Engineer: A lysine at the end of a target helix sits among hydrophobic and acidic side chains from this nanobody's CDR3. The target is the molybdopterin synthase sulfur carrier subunit from Reichenbachiella.

Target sequence: MSDFQIKVVAFGIARDIMGGKQLELVVQEGATVSIAMSLLKEKFPAFEQLTSLNLAINEEYVNGDYQIKSGDELVLIPPVSGG

Starting nanobody: QVQLQESGGGLVQAGGSLRLSCAASGRPISNYAMGWYRQAPGKEREFVATIRLNGATNYADSVKGRFTISRDNAKNTVYLQMNSLKPEDTAVYYCAAIIALRILDTGRNLNGPDYWGQGTQVTVSS

This is the structural model for those sequences.
Amino acid sequence: MSDFQIKVVAFGIARDIMGGKQLELVVQEGATVSIAMSLLKEKFPAFEQLTSLNLAINEEYVNGDYQIKSGDELVLIPPVSGG
Amino acid sequence: QVQLQESGGGLVQAGGSLRLSCAASGRPISNYAMGWYRQAPGKEREFVATIRLNGATNYADSVKGRFTISRDNAKNTVYLQMNSLKPEDTAVYYCAAIIALRILDTGRNLNGPDYWGQGTQVTVSS
Repeated sequence: MSDFQIKVVAFGIARDIMGGKQLELVVQEGATVSIAMSLLKEKFPAFEQLTSLNLAINEEYVNGDYQIKSGDELVLIPPVSGG
Repeated sequence: QVQLQESGGGLVQAGGSLRLSCAASGRPISNYAMGWYRQAPGKEREFVATIRLNGATNYADSVKGRFTISRDNAKNTVYLQMNSLKPEDTAVYYCAAIIALRILDTGRNLNGPDYWGQGTQVTVSS
């Protein structure tokens, strides 16, 4: 079974939750966005507290069923609050 | 979310062999790196072996050449084959599941275990 790394890019409060702007997450070949998000929530439980979290790959919004490919970047876009 | 249960520990004479198993439930282990750690009386828990999602392995120097970690994703199980056992190997052995990631801003790896089993006692008599 092969694995690969995906880049996860965070904005707003998601950076605070992750402790950084970007991370690499190791996933198995065939992993979906749902699986990747599940692993991130297990590692960083504070993600469960967000009212919403939009997910994008290669500048397009995706849902949990999207099958991640090597080289993809998963972007976490939390809700925007007034300043 | 992952529950881990070790088995296969026991009493064995020096030079003998044991095979530990770690049955996982809750989630497929195919999404995790897996590891074995051990804790001798009065000591800190220490690294023994890891196996990545792709099957690549790493071992503590003290067990290299004697212990072999393996995984069977279809059975959701991880193994530790322990050969040429020494009294110094006496410890409680713990299975662990690890979400492998690295913060790119700092280069920090956050590859410490996220889930632990209950442990199984291995006692090596001389």

Analyst: That is target Lys43, numbering each chain sequentially rather than by an antibody scheme. All structures and outcomes here are computed, not measured. Every edit is made to the reference, the best nanobody so far.

Engineer: The first design changes leucine 101 to tyrosine and leucine 104 to asparagine. Leu101 rests against target Leu23, Leu25, Lys43 and Phe44, and Leu104 against Lys7 and Gln22 through Glu24. Does binding go down?

Analyst: Yes, predicted binding drops steeply. No reliable pose emerges, so contacts cannot explain the loss, and this design cannot separate the edits.

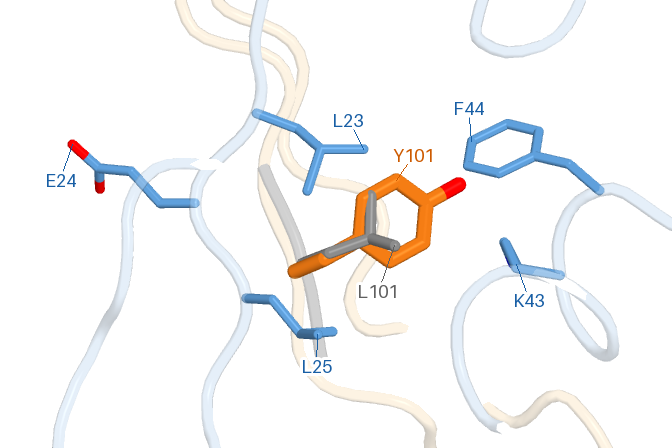
Leucine 101 to tyrosine, with the old side chain gray, the new one orange, and target residues including Leu23, Lys43 and Phe44 blue. Each close-up shows one of several predicted models, with close polar atoms joined by dashes; the text counts only contacts that most of the models share.

Engineer: Binder Ile99 touches target Leu39, Glu42 and Lys43, while Ala100 pairs backbones with target Val26. Does changing isoleucine 99 to glutamate and alanine 100 to leucine impair binding?

Analyst: Yes, predicted binding is severely impaired, and the nanobody's placement becomes uncertain. A carboxylate between hydrophobic Leu39 and acidic Glu42 is a plausible cause, though it is not isolated.

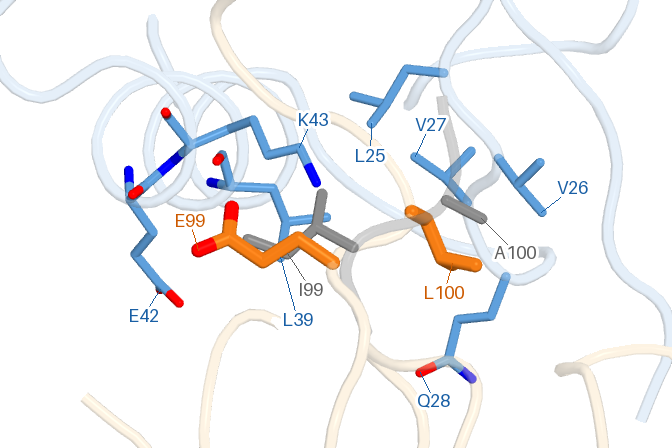
Isoleucine 99 to glutamate and alanine 100 to leucine, laid onto the reference pose beside target Val26, Leu39, Glu42 and Lys43.

Engineer: Next come tyrosine 32 to isoleucine and leucine 104 to histidine. Tyr32 in CDR1 touches target Leu39 and hydrogen-bonds to Glu42, and Leu104 lies along the target's Gln22 strand. Is binding up, down or flat?

Analyst: Far down in the prediction, with no dependable pose. Isoleucine cannot supply the hydroxyl's hydrogen bond and histidine is more polar than leucine, so either could contribute.

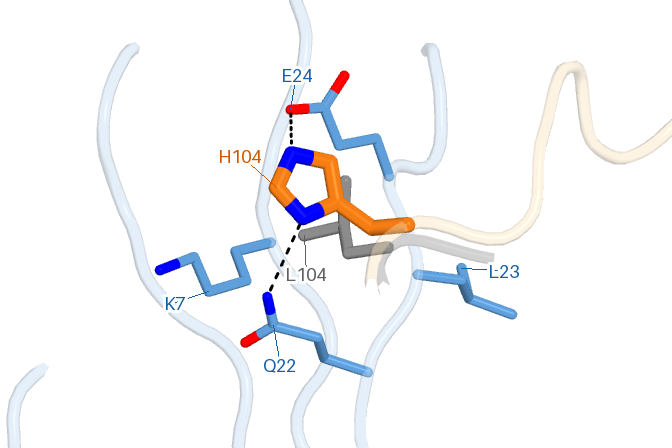
Leucine 104 to histidine beside target Lys7, Gln22, Leu23 and Glu24.

Engineer: Binder Arg52 forms a salt bridge with target Asp3, and Asp105 hydrogen-bonds to the target backbone at Lys21 and Gln22. Is complex formation favoured or disfavoured by arginine 52 to leucine with aspartate 105 to serine?

Analyst: Strongly disfavoured, as modelled. Leu52 finds no stable contact, Ser105 only grazes the target, and binder Leu101 loses target Phe44. Removing both polar anchors probably loosens the interface.

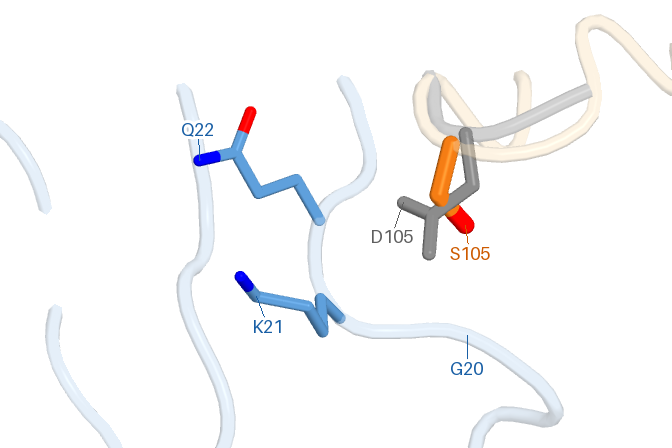
Aspartate 105 to serine beside target Gly20, Lys21 and Gln22.

Engineer: Asn54 in CDR2 lies against target Asp3 and bonds to it through its own backbone. Would ordering asparagine 54 to phenylalanine give me a better binder?

Analyst: No, an equivalent binder is predicted, so the reference stays. The ring touches Asp3 without the hydrogen bond, perhaps an even trade.

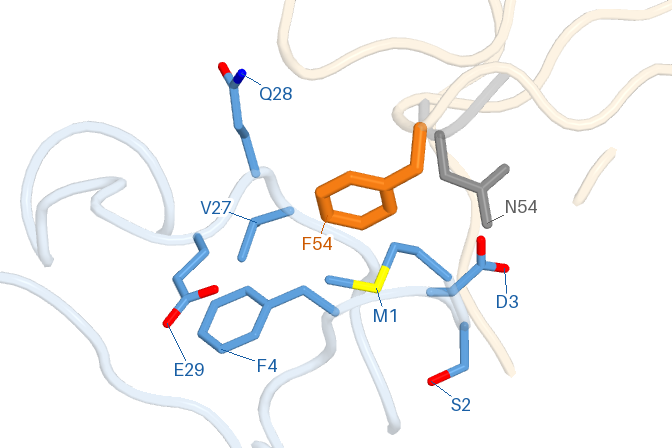
Asparagine 54 to phenylalanine near target Ser2, Asp3 and Gln28.

Engineer: Consider leucine 101 to phenylalanine, where leucine meets target Leu23, Leu25, Lys43 and Phe44. Does binding go down?

Analyst: Yes, computed binding goes down. Phe101 misses Leu23, and binder Leu110 comes away from Phe44, although those losses may not fully explain the result.

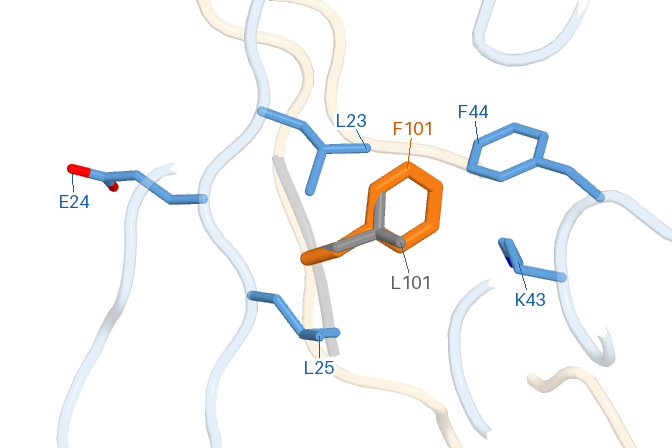
Leucine 101 to phenylalanine among target Leu23, Leu25, Lys43 and Phe44.

Engineer: Asp114 in CDR3 forms a salt bridge with target Lys43. Does aspartate 114 to glutamate impair binding?

Analyst: Yes, predicted binding is impaired. Glu114 keeps the bridge and the packing, so the contacts offer no explanation. The longer side chain may cost more to hold still.

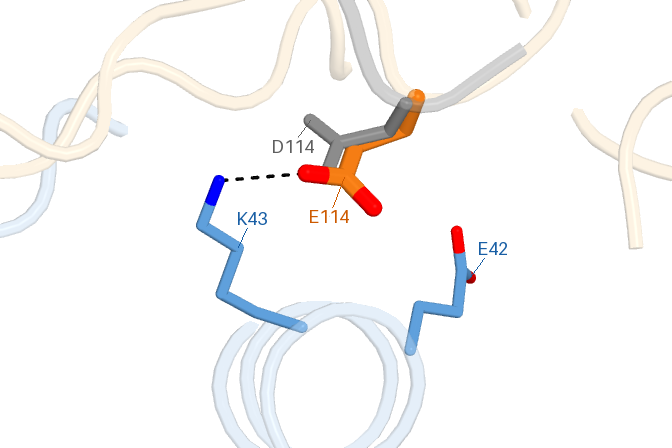
Aspartate 114 to glutamate beside target Glu42 and Lys43.

Engineer: Leu53 in CDR2 touches target Asp3, Val26, Val27 and Gln28. Up, down or flat: how does leucine 53 to glutamine affect binding?

Analyst: Up, by prediction, and this becomes the reference. Gln53 stays against Asp3 and adds a backbone hydrogen bond to it, while binder Asn54 reaches target Ser2. An amide may suit these polar neighbours better.

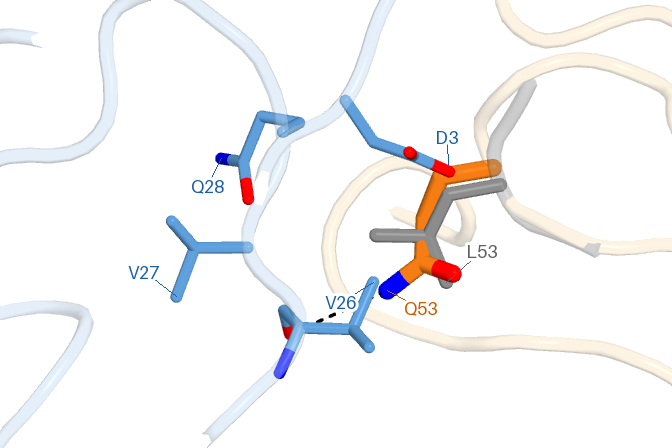
Leucine 53 to glutamine beside target Asp3, Val26, Val27 and Gln28.

Engineer: Binder Asn54 now touches target Ser2 and hydrogen-bonds to Asp3. Is complex formation favoured or disfavoured by asparagine 54 to glycine?

Analyst: Favoured in the model, so glycine joins the reference. Its backbone still bonds to Asp3, and binder Tyr32, Arg52 and Gln53 gain packing against target Glu42, Asp3 and Gln28, respectively. Glycine's flexibility may let the loop settle closer.

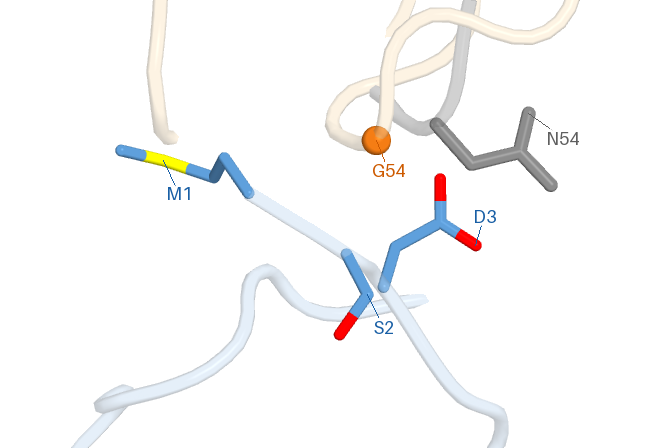
Asparagine 54 to glycine beside target Met1, Ser2 and Asp3.

Engineer: Binder Gln53 touches target Asp3 and Gln28 and hydrogen-bonds to Asp3 and the Val26 backbone. Would ordering glutamine 53 to tyrosine give me a better binder?

Analyst: No, a far worse one is predicted. Tyr53 keeps those bonds and adds packing against Val26 and Val27, while binder Asn31 loses its bond to Gln28. That hardly explains so large a drop, but the ring may crowd the site.

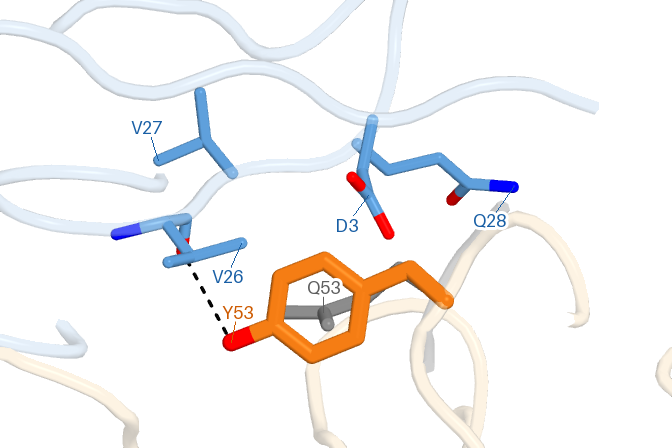
Glutamine 53 to tyrosine beside target Asp3, Val26, Val27 and Gln28.

Engineer: Binder Ile99 sits against target Leu39, Glu42 and Lys43, its backbone bonded to Lys43. After isoleucine 99 to phenylalanine, does binding go down?

Analyst: Yes, modelled binding falls sharply. Phe99 loses Leu39 and the backbone bond, and binder Leu101 loses target Leu23. Contacts also shift in CDR1 and CDR2, suggesting that the ring is too bulky to sit neatly on the helix.

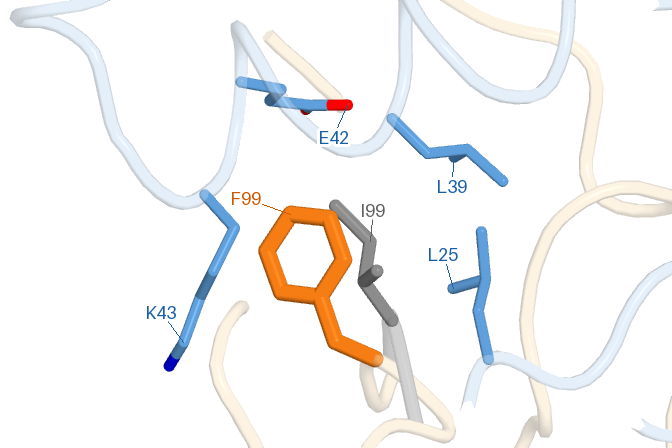
Isoleucine 99 to phenylalanine beside target Leu39, Glu42 and Lys43.

Engineer: Binder Ile103 touches target Leu23, and Asp105 holds the target's Gly20 to Gln22 stretch. Does changing isoleucine 103 to valine and aspartate 105 to tyrosine impair binding?

Analyst: Yes, binding is expected to suffer. Val103 retains Leu23, but Tyr105 merely brushes Gln22, and binder Leu104 loses target Lys7. Losing aspartate's hydrogen bonds could explain it, though neither edit is isolated.

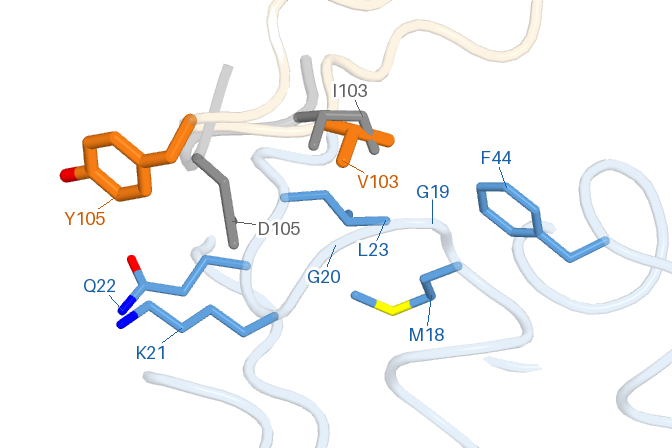
Isoleucine 103 to valine and aspartate 105 to tyrosine near target Gly20 through Leu23.

Engineer: Binder Leu104 pairs backbones with target Gln22 and touches Lys7, Leu23 and Glu24. Is binding up, down or flat with leucine 104 to arginine?

Analyst: Down, as computed. Arg104 keeps those contacts and gains a salt bridge to Glu24, but brings positive charge close to Lys7. Repulsion and the cost of shedding water may outweigh the bridge.

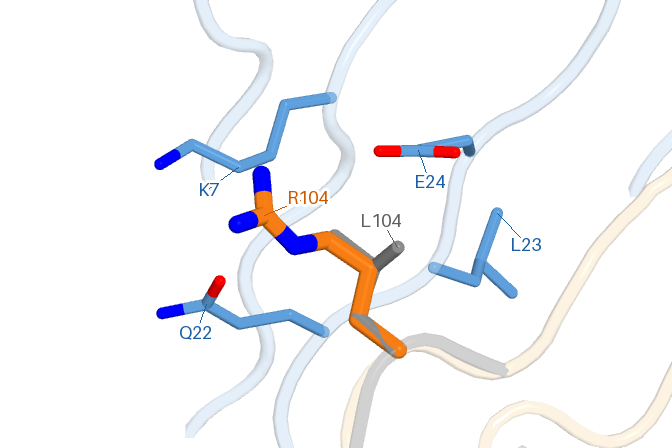
Leucine 104 to arginine beside target Lys7, Gln22, Leu23 and Glu24.

Engineer: Asn31 in CDR1 hydrogen-bonds to target Gln28. Is complex formation favoured or disfavoured by asparagine 31 to serine?

Analyst: Neither; predicted formation is about the same, and the reference stays. Ser31 only skims target Gln28, Ile35 and Leu39, suggesting that the bond contributes little.

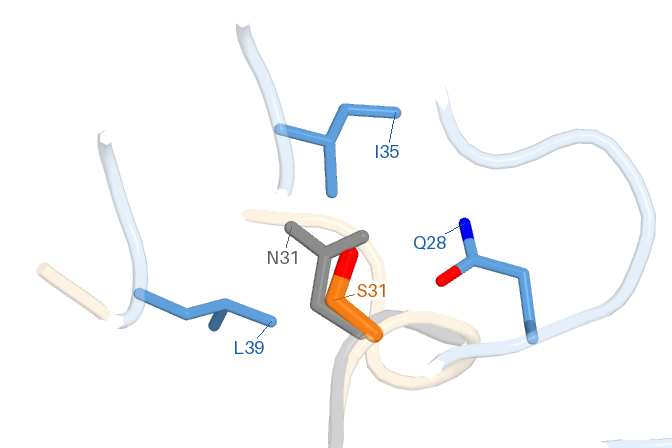
Asparagine 31 to serine near target Gln28, Ile35 and Leu39.

Engineer: Back to binder Leu104, against target Lys7 and Gln22 through Glu24. Would ordering leucine 104 to lysine give me a better binder?

Analyst: No, a much worse one is expected. Lys104 bridges to Glu24 but loses Lys7. As with arginine, a salt bridge seems a poor substitute for leucine's uncharged packing.

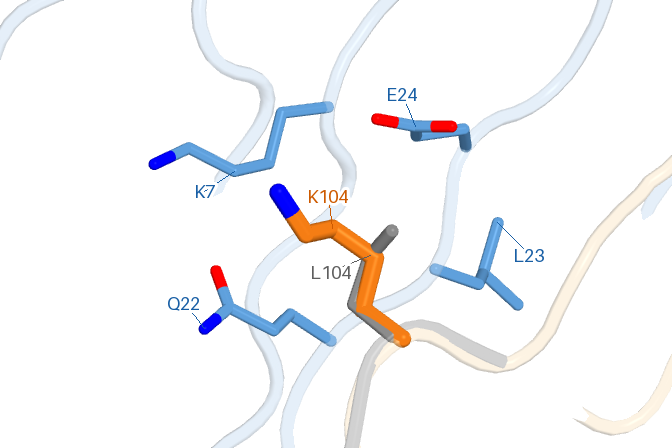
Leucine 104 to lysine beside target Lys7, Gln22, Leu23 and Glu24.

Engineer: Take asparagine 31 to tryptophan with alanine 100 to isoleucine. Asn31 bonds to target Gln28, and Ala100 pairs backbones with target Val26. Does binding go down?

Analyst: No, predicted binding goes up instead, and both edits enter the reference. Trp31 covers target Ile35, Ser38 and Leu39, while Ile100 keeps the Val26 contacts. Added hydrophobic burial may outweigh contacts that other binder residues lose with Ser38 and Glu42, but neither edit can take sole credit.

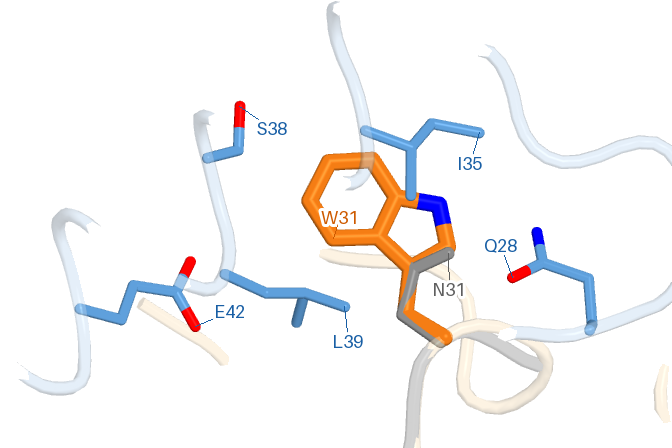
Asparagine 31 to tryptophan beside target Ile35, Ser38 and Leu39.

Engineer: Binder Ile100 now rests on target Val26, with their backbones paired. Does isoleucine 100 to leucine impair binding?

Analyst: No, predicted binding is left about intact, and isoleucine stays. Leu100 keeps both interactions, though binder Leu101 loses target Leu25. The backbone pairing probably matters more than where the side chain branches.

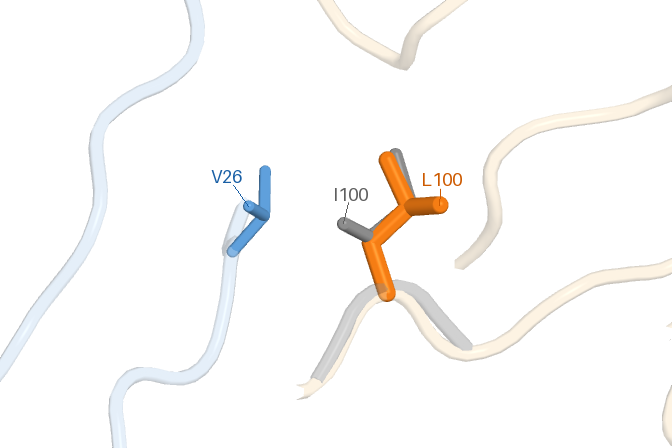
Isoleucine 100 to leucine beside target Val26.

Engineer: Next are isoleucine 100 to tryptophan and aspartate 114 to lysine. Ile100 meets target Val26, and Asp114 bridges to target Lys43. Up, down or flat?

Analyst: Down in the prediction. Trp100 keeps the Val26 contacts, while Lys114 trades the bridge for a hydrogen bond to the target's Glu42 backbone. Reversing the charge beside Lys43 is a plausible cause, but tryptophan's bulk may contribute.

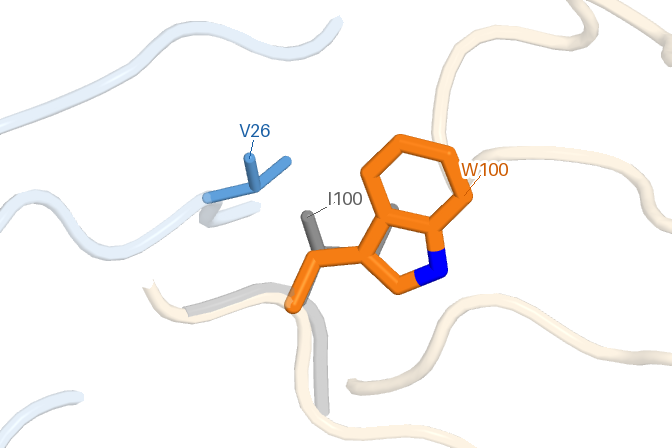
Isoleucine 100 to tryptophan beside target Val26.

Engineer: Binder Leu101 still touches target Leu23, Leu25, Lys43 and Phe44. Is complex formation favoured or disfavoured by leucine 101 to tyrosine alone?

Analyst: Neither; modelled formation is about level, so leucine stays. Tyr101 misses Leu23 and binder Leu110 loses Phe44, just as with phenylalanine, so contacts do not explain their different outcomes. This points toward Asn104 as the trouble in the first design, although the reference has since changed.

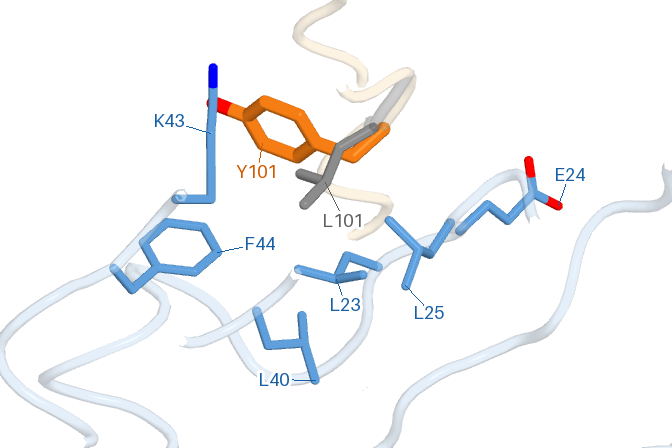
Leucine 101 to tyrosine among target Leu23, Leu25, Lys43 and Phe44.

Engineer: Which design is best overall?

Analyst: The one combining asparagine 31 to tryptophan, leucine 53 to glutamine, asparagine 54 to glycine and alanine 100 to isoleucine. It is predicted to bind far better than the start, with a confidently modelled interface.

Final nanobody: QVQLQESGGGLVQAGGSLRLSCAASGRPISWYAMGWYRQAPGKEREFVATIRQGGATNYADSVKGRFTISRDNAKNTVYLQMNSLKPEDTAVYYCAAIIILRILDTGRNLNGPDYWGQGTQVTVSS

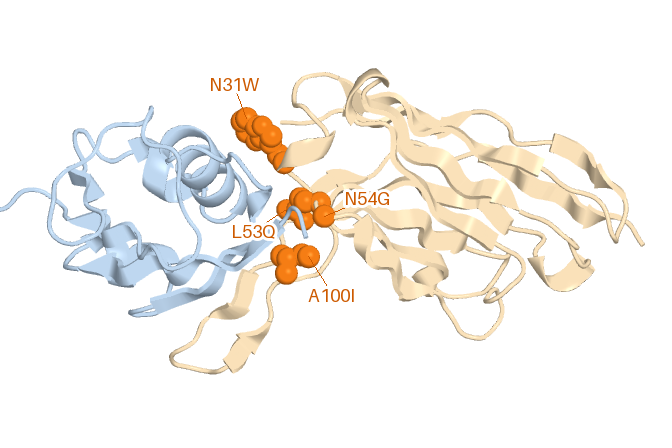
The whole final complex, with the target pale blue, the binder pale orange and side chains that differ from the start as orange spheres.

Engineer: What does this target want from a binder?

Analyst: The predictions favour a CDR3 whose backbone at 100, 102 and 104 pairs with target Val26, Glu24 and Gln22. Its side chains are mostly aliphatic: Ile99 on the helix, isoleucine or leucine at 100, Leu104 on the strand, and Leu101, where tyrosine is also tolerated. Binder Asp105 holds the target backbone at Lys21 and Gln22, and Asp114 pairs with target Lys43.

On either side, they favour binder Arg52, Gln53 and a flexible Gly54 around target Asp3, and aromatic Trp31 and Tyr32 against target Leu39, with Trp31 supported only alongside Ile100. They argue against phenylalanine at 99 or 101, tyrosine at 53, positive charge at 104, and even lengthening Asp114 to glutamate.